# Fitting a nanobody to the helices of FliS

The target is the flagellar protein FliS from Calditrichota, or possibly one domain of it. The site is mostly helical, with aliphatic side chains lying among charged and polar ones, and it takes in short stretches of loop.

Target sequence: METALAYKSMNAQKGINQYQQNVILNATPEELILKLYDLGILSIRRNDFEKANLVLTELISALNFEYQEEALGLFKLYRYCQDCLYKGNTKEPIHILSELRETWAKAFNLA

Starting nanobody: EVQLLESGGGEVQPGGSLRLSCAASGFSVSNQAMSWYRQAPGKQREWVSTISILGDIRYAESVKGRFTISRDNAKNTLYLQMSSLRAEDTAVYYCAARVINLRADELDEYWGQGTLVTVKP

Folding the sequences together gives this model.
């Protein structure tokens, strides 16, 4: 639930353009965040730390600081994951991203 | 293929205004994170502004209230409206995008070649 609050504002903006956006290939905001978690985990397992850092940076950039406590918590967690990768610790970031993914998927009834 | 092409740079007096454009191809600007960066001579590249993948807009403190990021989905173009320009705004400005490719399970970063903005003393 904390994670959903940190990203919540996007749903209000999306509703107006849903019929007119490129209907074929656009994911919902919820699906985009889930995909970022999956890409982050996959990248770390492949030892592609450059891509893993890029994914973590994207997750940080998408945070909505109108929900300051929740967004700051996630910001610190993503930064911690980046620091772990610099130090060669891959297990902690995989664990963290996997828990966040599960929470996100459950909150929005995603696969 | 993804391409970003900046334009609109030039020389301007202090206090003046410019609008930078970044024409995008190979993806839709409406659903991907897009950013402006700048690099002054002898300095490291610095972040200026972003529209996130979720549509939230953020600015570096040094440009808040003077610069406005926006996009035009019909023209597939990102803009940076700059006003109240100062000498310290002189830099090469770069457009950047982080593009999620759902078909290829990829997230990749793309950069334009930059456009020069010079604020004359």
């Amino acid at each position: 639930m904390e994670t959903a609050l940190a990203y919540k504002s996007m749903n209000a903006q999306k509703g107006i353009n849903q019929y007119q956006q490129n209907v074929i290939l656009n994911a919902t905001p919820e699906e985009l965040i889930l995909k970022l978690y999956d890409l982050g985990i996959l990248s770390i397992r492949r030892n592609d730390f450059e891509k893993a850092n890029l994914v973590l940076t994207e997750l940080i950039s998408a945070l909505n600081f109108e929900y300051q406590e929740e967004a700051l918590g996630l910001f610190k967690l993503y930064r911690y994951c980046q620091d772990c990768l610099y130090k060669g610790n891959t297990k902690e970031p995989i664990h963290i991203l996997s828990e966040l993914r599960e929470t996100w998927a459950k909150a929005f009834n995603l696969a | 293929e993804v391409q970003l092409l900046e334009s609109g740079g030039g020389e301007v007096q202090p206090g003046g205004s410019l609008r930078l454009s970044c024409a995008a191809s190979g993806f839709s600007v409406s659903n991907q994170a897009m950013s402006w960066y700048r690099q002054a001579p002898g300095k490291q590249r610095e972040w200026v502004s972003t529209i996130s993948i979720l549509g939230d807009i953020r600015y570096a403190e040094s440009v808040k209230g003077r610069f406005t990021i926006s996009r035009d989905n019909a023209k597939n173009t990102l803009y940076l409206q700059m006003s109240s320009l100062r000498a310290e705004d002189t830099a090469v400005y770069y457009c950047a995008a982080r593009v999620i490719n759902l078909r290829a399970d990829e997230l990749d970063e793309y950069w334009g070649q930059g456009t020069l903005v010079t604020v004359k003393p």

Nothing here comes from a binding experiment, as both the structures and the outcomes are computed. Numbering runs sequentially along each chain and follows no antibody scheme. Each round is compared with the template, meaning the best design so far.

## CDR2 and the neighboring loops

Round 1 makes Arg58Lys in CDR2, and the calculation favors it. Lysine keeps arginine's hydrogen bonds to the backbone of target Ser61 and Leu63. Some contacts elsewhere disappear, including the salt bridge from binder Glu106 to target Lys51, so the contacts do not explain the gain. Lys58 joins the template.

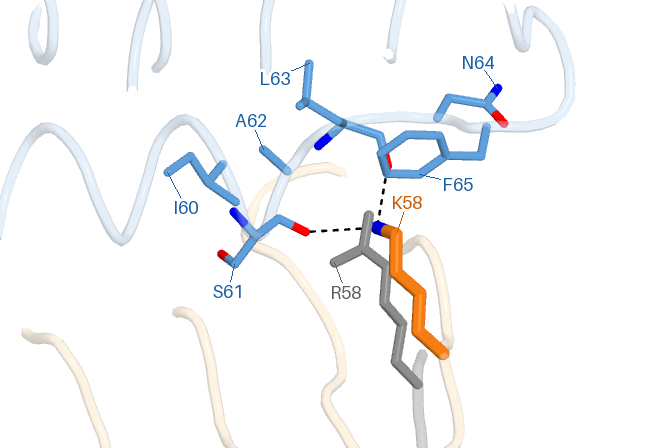
Arg58Lys beside target Ile60 through Phe65, with the old side chain gray, the new one orange and target residues blue. In every panel, a dashed line is a polar contact in that particular model; the text follows the consensus of the predictions, so the two can differ.

Round 2, Ala33Arg/Leu102Ala, underperforms badly in silico. In the template, CDR1 Ala33 just grazes target Glu58, while CDR3 Leu102 rests against target Lys35. The variant cannot be placed reliably. Crowding by arginine or the loss of leucine's packing could be responsible.

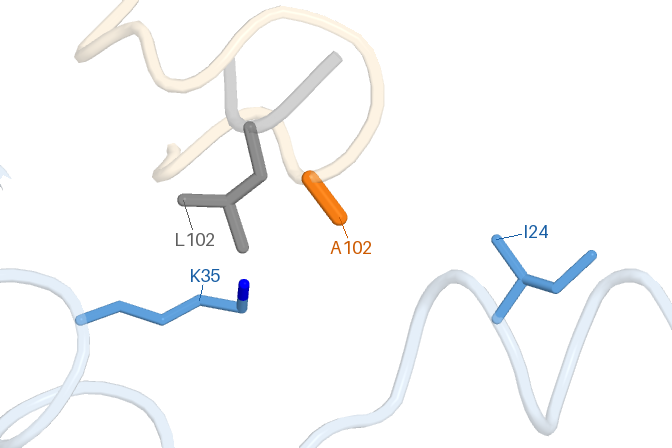
Leu102Ala with target Ile24 and Lys35.

Round 3 tries Ser52Phe/Ile53Trp and is strongly disfavored. Binder Ser52 sits against target Ala62, and binder Ile53 against target Leu32 and Glu58. With both enlarged to aromatics, no dependable binding mode emerges, which suggests that this part of CDR2 has little spare room.

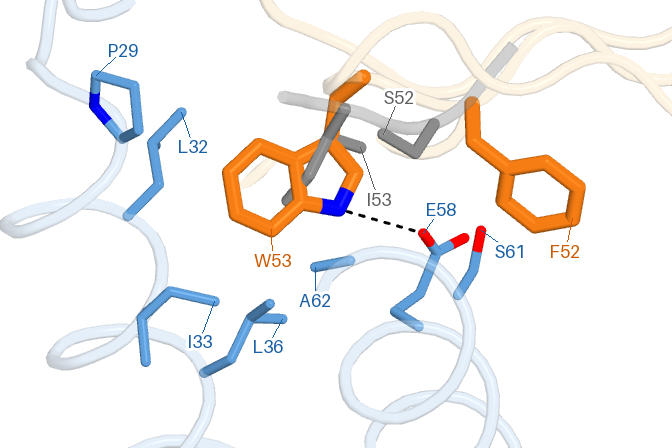
Ser52Phe/Ile53Trp with target Leu32, Glu58, Ser61 and Ala62.

With Ser52Tyr/Leu102Ile, round 4 is expected to give a much weaker binder. The original residues meet target Ala62 and Lys35 respectively, but the new arrangement is too uncertain to read. A ring at position 52 is again suspect, although isoleucine's different branching could also matter.

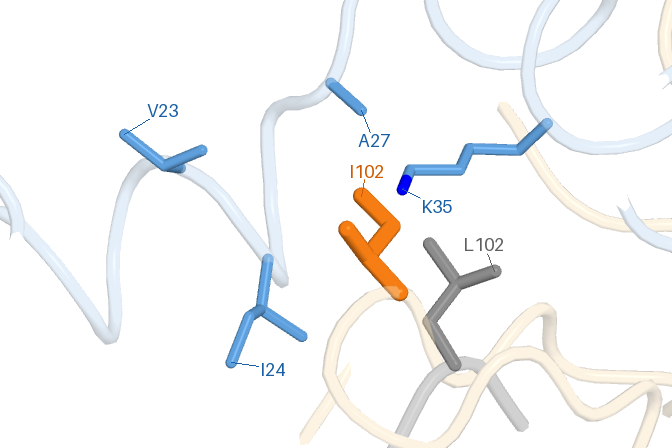
Leu102Ile with target Val23, Ile24, Ala27 and Lys35.

Round 5, Ala33Pro/Asp105Ala, also falls far behind in the calculation. The template's Ala33 lies at the edge of target Glu58, and its Asp105 leans on target Leu42. The variant has no trustworthy placement. Proline may distort CDR1, or alanine may remove support for CDR3.

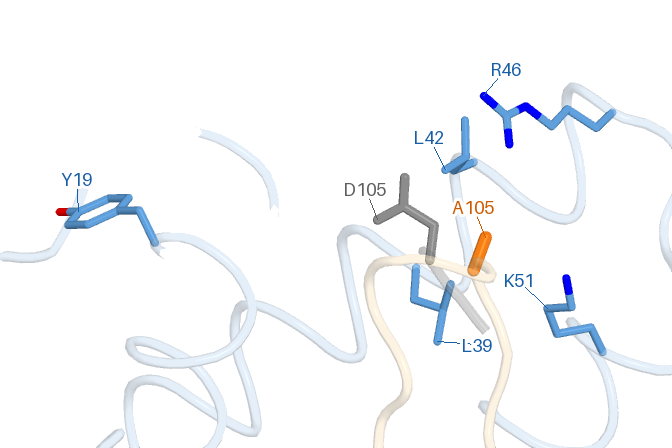
Asp105Ala with target Leu39, Leu42, Arg46 and Lys51.

In round 6, Ile53Val/Lys58Tyr is heavily disfavored. Valine shortens the side chain that meets target Leu32 and Glu58, while tyrosine removes the amine suited to the backbone of target Ser61 and Leu63. Either could hurt, and the modelled complex is too uncertain to distinguish them.

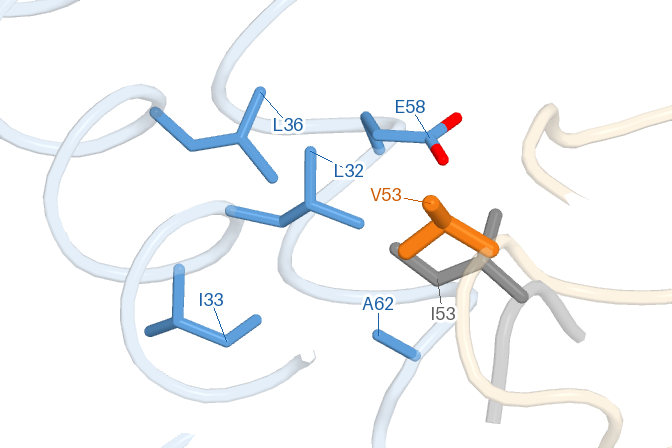
Ile53Val with target Leu32, Ile33, Leu36 and Glu58.

## Around target Ser61 and Ala62

Round 7 makes Asp56Thr/Asn101Asp, which outperforms the template by a wide margin in silico. Binder Asp56 only brushes target Leu63, whereas Thr56 nestles against target Ala62 and hydrogen-bonds to its backbone. Binder Ser52 gains contact with target Ser61, binder Leu54 reaches target Tyr7, and binder Lys58 bonds to the backbone of target Ile60.

Position 101 has no lasting contact before or after. Threonine, with a hydroxyl for bonding and a methyl for packing, is thus the likelier contributor, though it is not tested alone. Both substitutions carry forward.

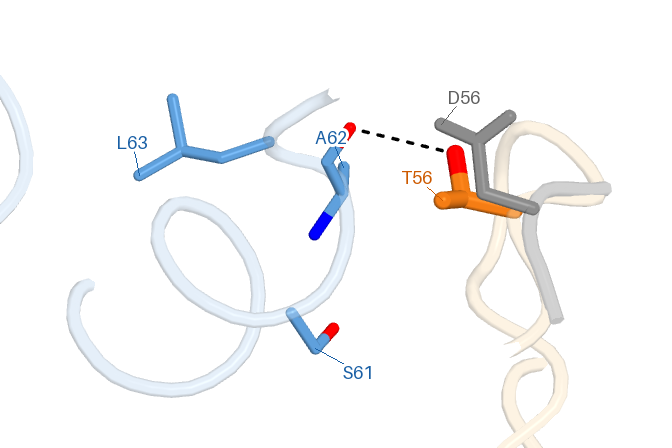
Asp56Thr with target Ser61, Ala62 and Leu63, the old binder laid onto the new pose.

Round 8, Ser52His/Ile53Met, is predicted to bind far more weakly. The template's Ser52 fits against target Ser61 and Ala62. Its Ile53 meets target Leu25 and Glu58, bonding to the latter through its own backbone. The variant finds no convincing pose, consistent with crowding at position 52, though that position never changes alone.

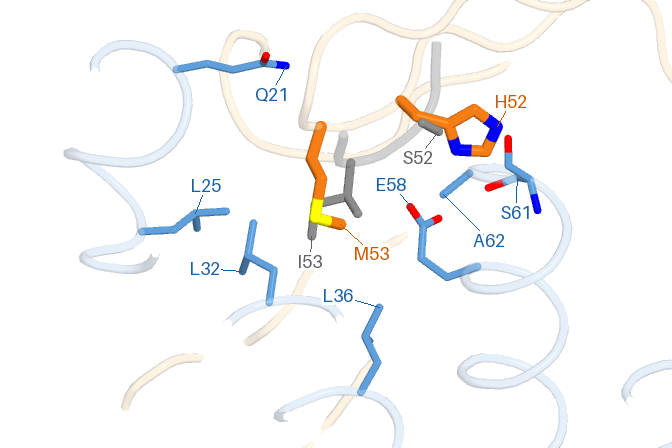
Ser52His/Ile53Met laid onto the earlier design's pose, with target Leu25, Glu58, Ser61 and Ala62.

Round 9 introduces Lys58Pro/Arg98Asn, which the calculation disfavors. Binder Lys58 bonds to the backbone of target Ile60, Ser61 and Leu63 and lies against Phe65. Proline has no donor and hardly reaches Ser61. In CDR3, Arg98 forms a salt bridge with target Glu58 and a hydrogen bond to target Ser61, both lost with the shorter, neutral asparagine. New contacts elsewhere, including binder Asn31 with target Gln21, apparently do not compensate.

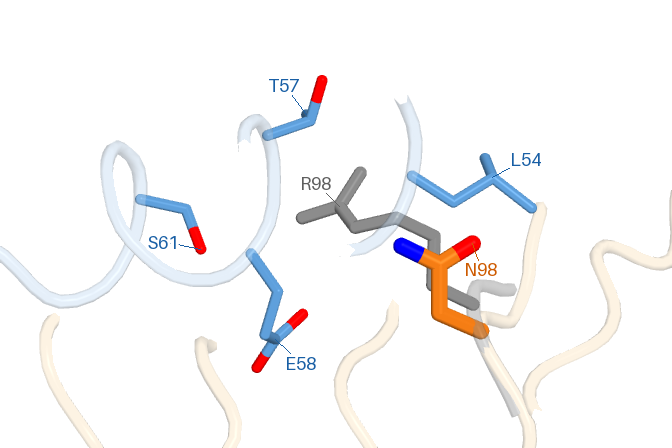
Arg98Asn with target Leu54, Thr57, Glu58 and Ser61.

## CDR1 and the CDR3 flank near target Lys51

Round 10, Asn31Val/Asp108Tyr, underperforms severely in silico. Binder Asn31 lies against target Ile24 and Leu25, while valine only skims target Leu32. Binder Asp108 has a marginal contact with target Leu54, and tyrosine finds no steady partner. The nanobody shifts, and its Lys58 loses target Phe65, so the added hydrophobic surface seems to buy no useful packing.

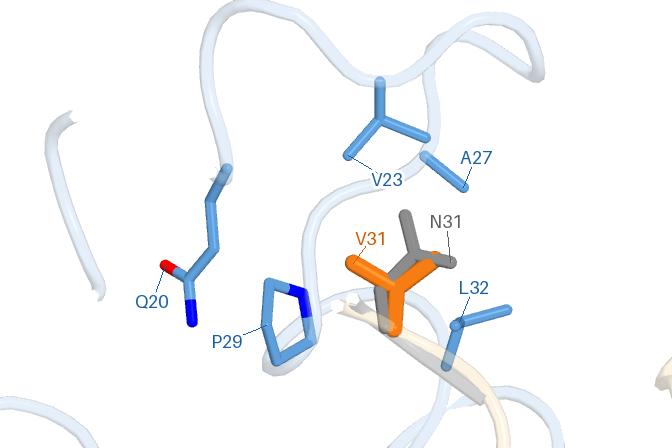
Asn31Val with target Val23, Pro29 and Leu32, the old binder laid onto the new pose.

Asp105Arg/Asp108Ser, in round 11, is strongly disfavored too. Arg105 still meets target Leu42, but the hydrogen bond from this position's backbone to target Lys51 is gone, and Ser108 holds no stable contact. The pose moves, bringing binder Ile53 onto target Leu32 and Ile33 while breaking its bond to Glu58. Making CDR3 more positive near target Lys51 plausibly contributes to the loss.

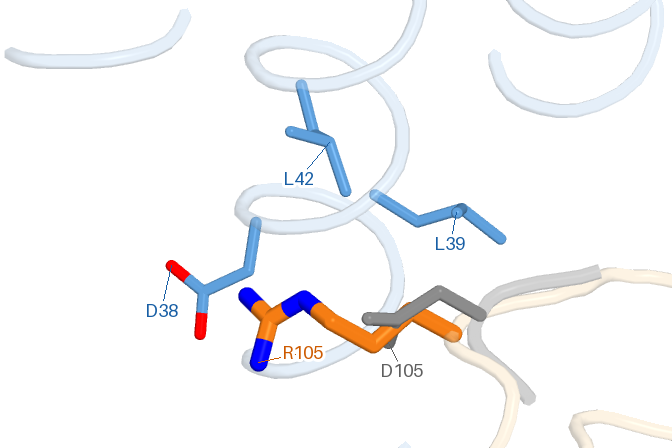
Asp105Arg with target Asp38, Leu39 and Leu42.

Round 12 makes Ala33Gly/Leu107Val and is expected to give a stronger binder. Glycine, like alanine, only grazes target Glu58. Binder Leu107 contacts target Leu54 and Val55, whereas Val107 sits among target Leu39, Lys51 and Leu54 and bonds to Lys51 through its backbone. Binder Asp108 gains a salt bridge to that lysine, and binder Ile53 picks up target Leu32. The shorter valine may let CDR3 settle closer, though glycine could also help. Both enter the template.

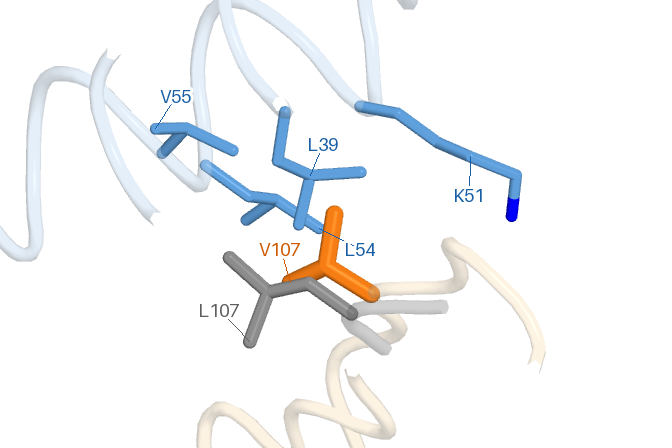
Leu107Val with target Leu39, Lys51, Leu54 and Val55.

Round 13, Arg103Tyr, comes out about level in the calculation. Neither side chain keeps hold of the target, which may explain the tolerance. Binder Ile100 gains contact with target Leu36 without clear benefit, and the template keeps Arg103.

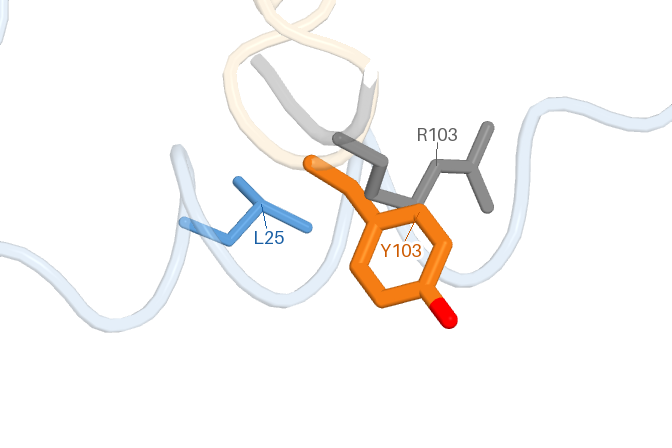
Arg103Tyr with target Leu25.

## The CDR2 face, from target Pro29 to Phe65

In round 14, Thr56Asp/Lys58Tyr is expected to weaken binding greatly. Aspartate loses threonine's hydrogen bond and close fit to target Ala62. Tyrosine touches target Ser61 and still bonds to the backbone of Leu63, but lacks lysine's bonds to Ile60 and Ser61 and its contact with Phe65. Backbone carbonyls here probably suit well-placed donors better than a carboxylate.

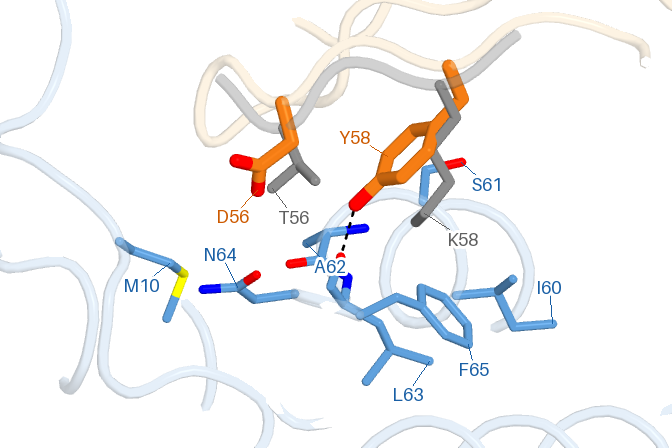
Thr56Asp/Lys58Tyr with target Met10 and Ile60 through Phe65.

Round 15, Leu54Tyr/Glu106Val, trails far behind in silico. Binder Leu54 occupies a nonpolar patch formed by target Met10, Pro29, Leu32, Ile33 and Ala62. Tyrosine keeps most of this and bonds to the Pro29 backbone, but loses Met10. Val106 trades the salt bridge to target Lys51 for a glancing contact with Leu39. The lost charge pair, the larger ring or both may be responsible.

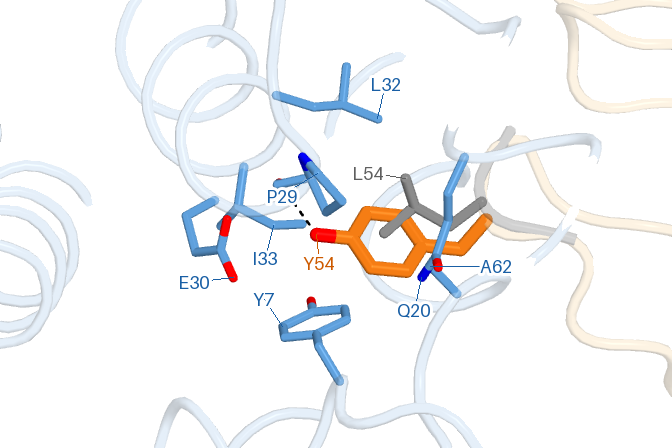
Leu54Tyr with target Pro29, Leu32, Ile33 and Ala62.

Round 16 tries Thr50Asn and leaves the prediction essentially unchanged. Both residues barely reach target Ser61, so there seems little to gain or lose in this swap. Thr50 stays.

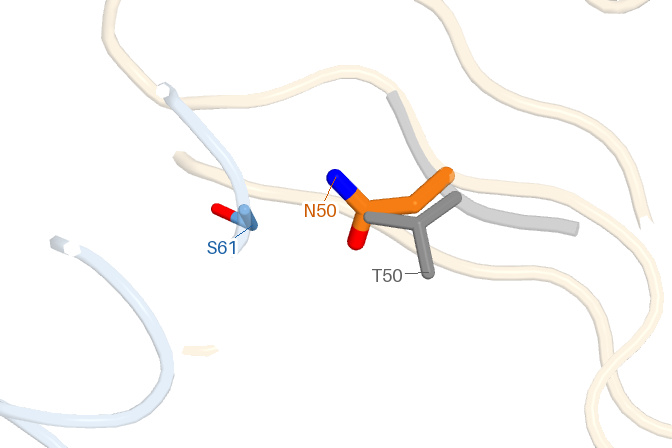
Thr50Asn with target Ser61.

## The interface as a whole

The best design is the round 12 template, Ala33Gly/Asp56Thr/Arg58Lys/Asn101Asp/Leu107Val. It far outperforms the starting nanobody in silico, and its interface is predicted with confidence.

Final sequence: EVQLLESGGGEVQPGGSLRLSCAASGFSVSNQGMSWYRQAPGKQREWVSTISILGTIKYAESVKGRFTISRDNAKNTLYLQMSSLRAEDTAVYYCAARVIDLRADEVDEYWGQGTLVTVKP

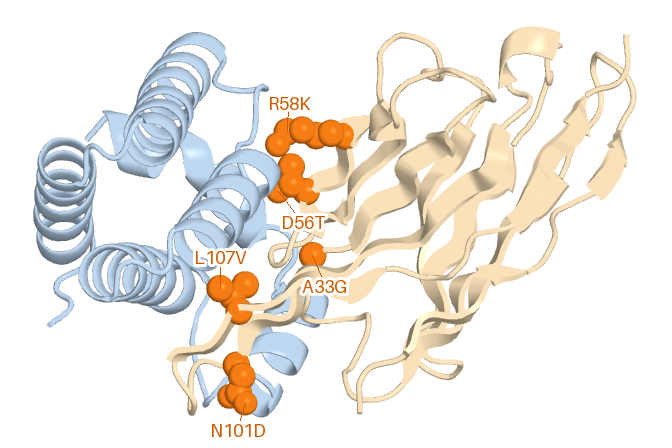
The final complex, with the target pale blue, the binder pale orange and side chains that differ from the start as orange spheres.

In CDR2, the predictions favor a small Ser52 against target Ser61 and Ala62, with aliphatic Ile53 and Leu54 on the patch around target Leu32. Binder Thr56 and Lys58 supply donors to the target backbone from Ile60 to Leu63. In CDR3, they favor a long, positive Arg98 facing target Glu58, and a compact Val107 among acidic residues at 105, 106 and 108 near target Lys51.

The disfavored designs put rings at binder positions 52, 54 or 58, strip negative charge from that CDR3 stretch, place arginine or proline at 33, or replace Asn31, Ile53 or Leu102. All of these come from paired substitutions, so each is a warning about a combination more than a verdict on one residue.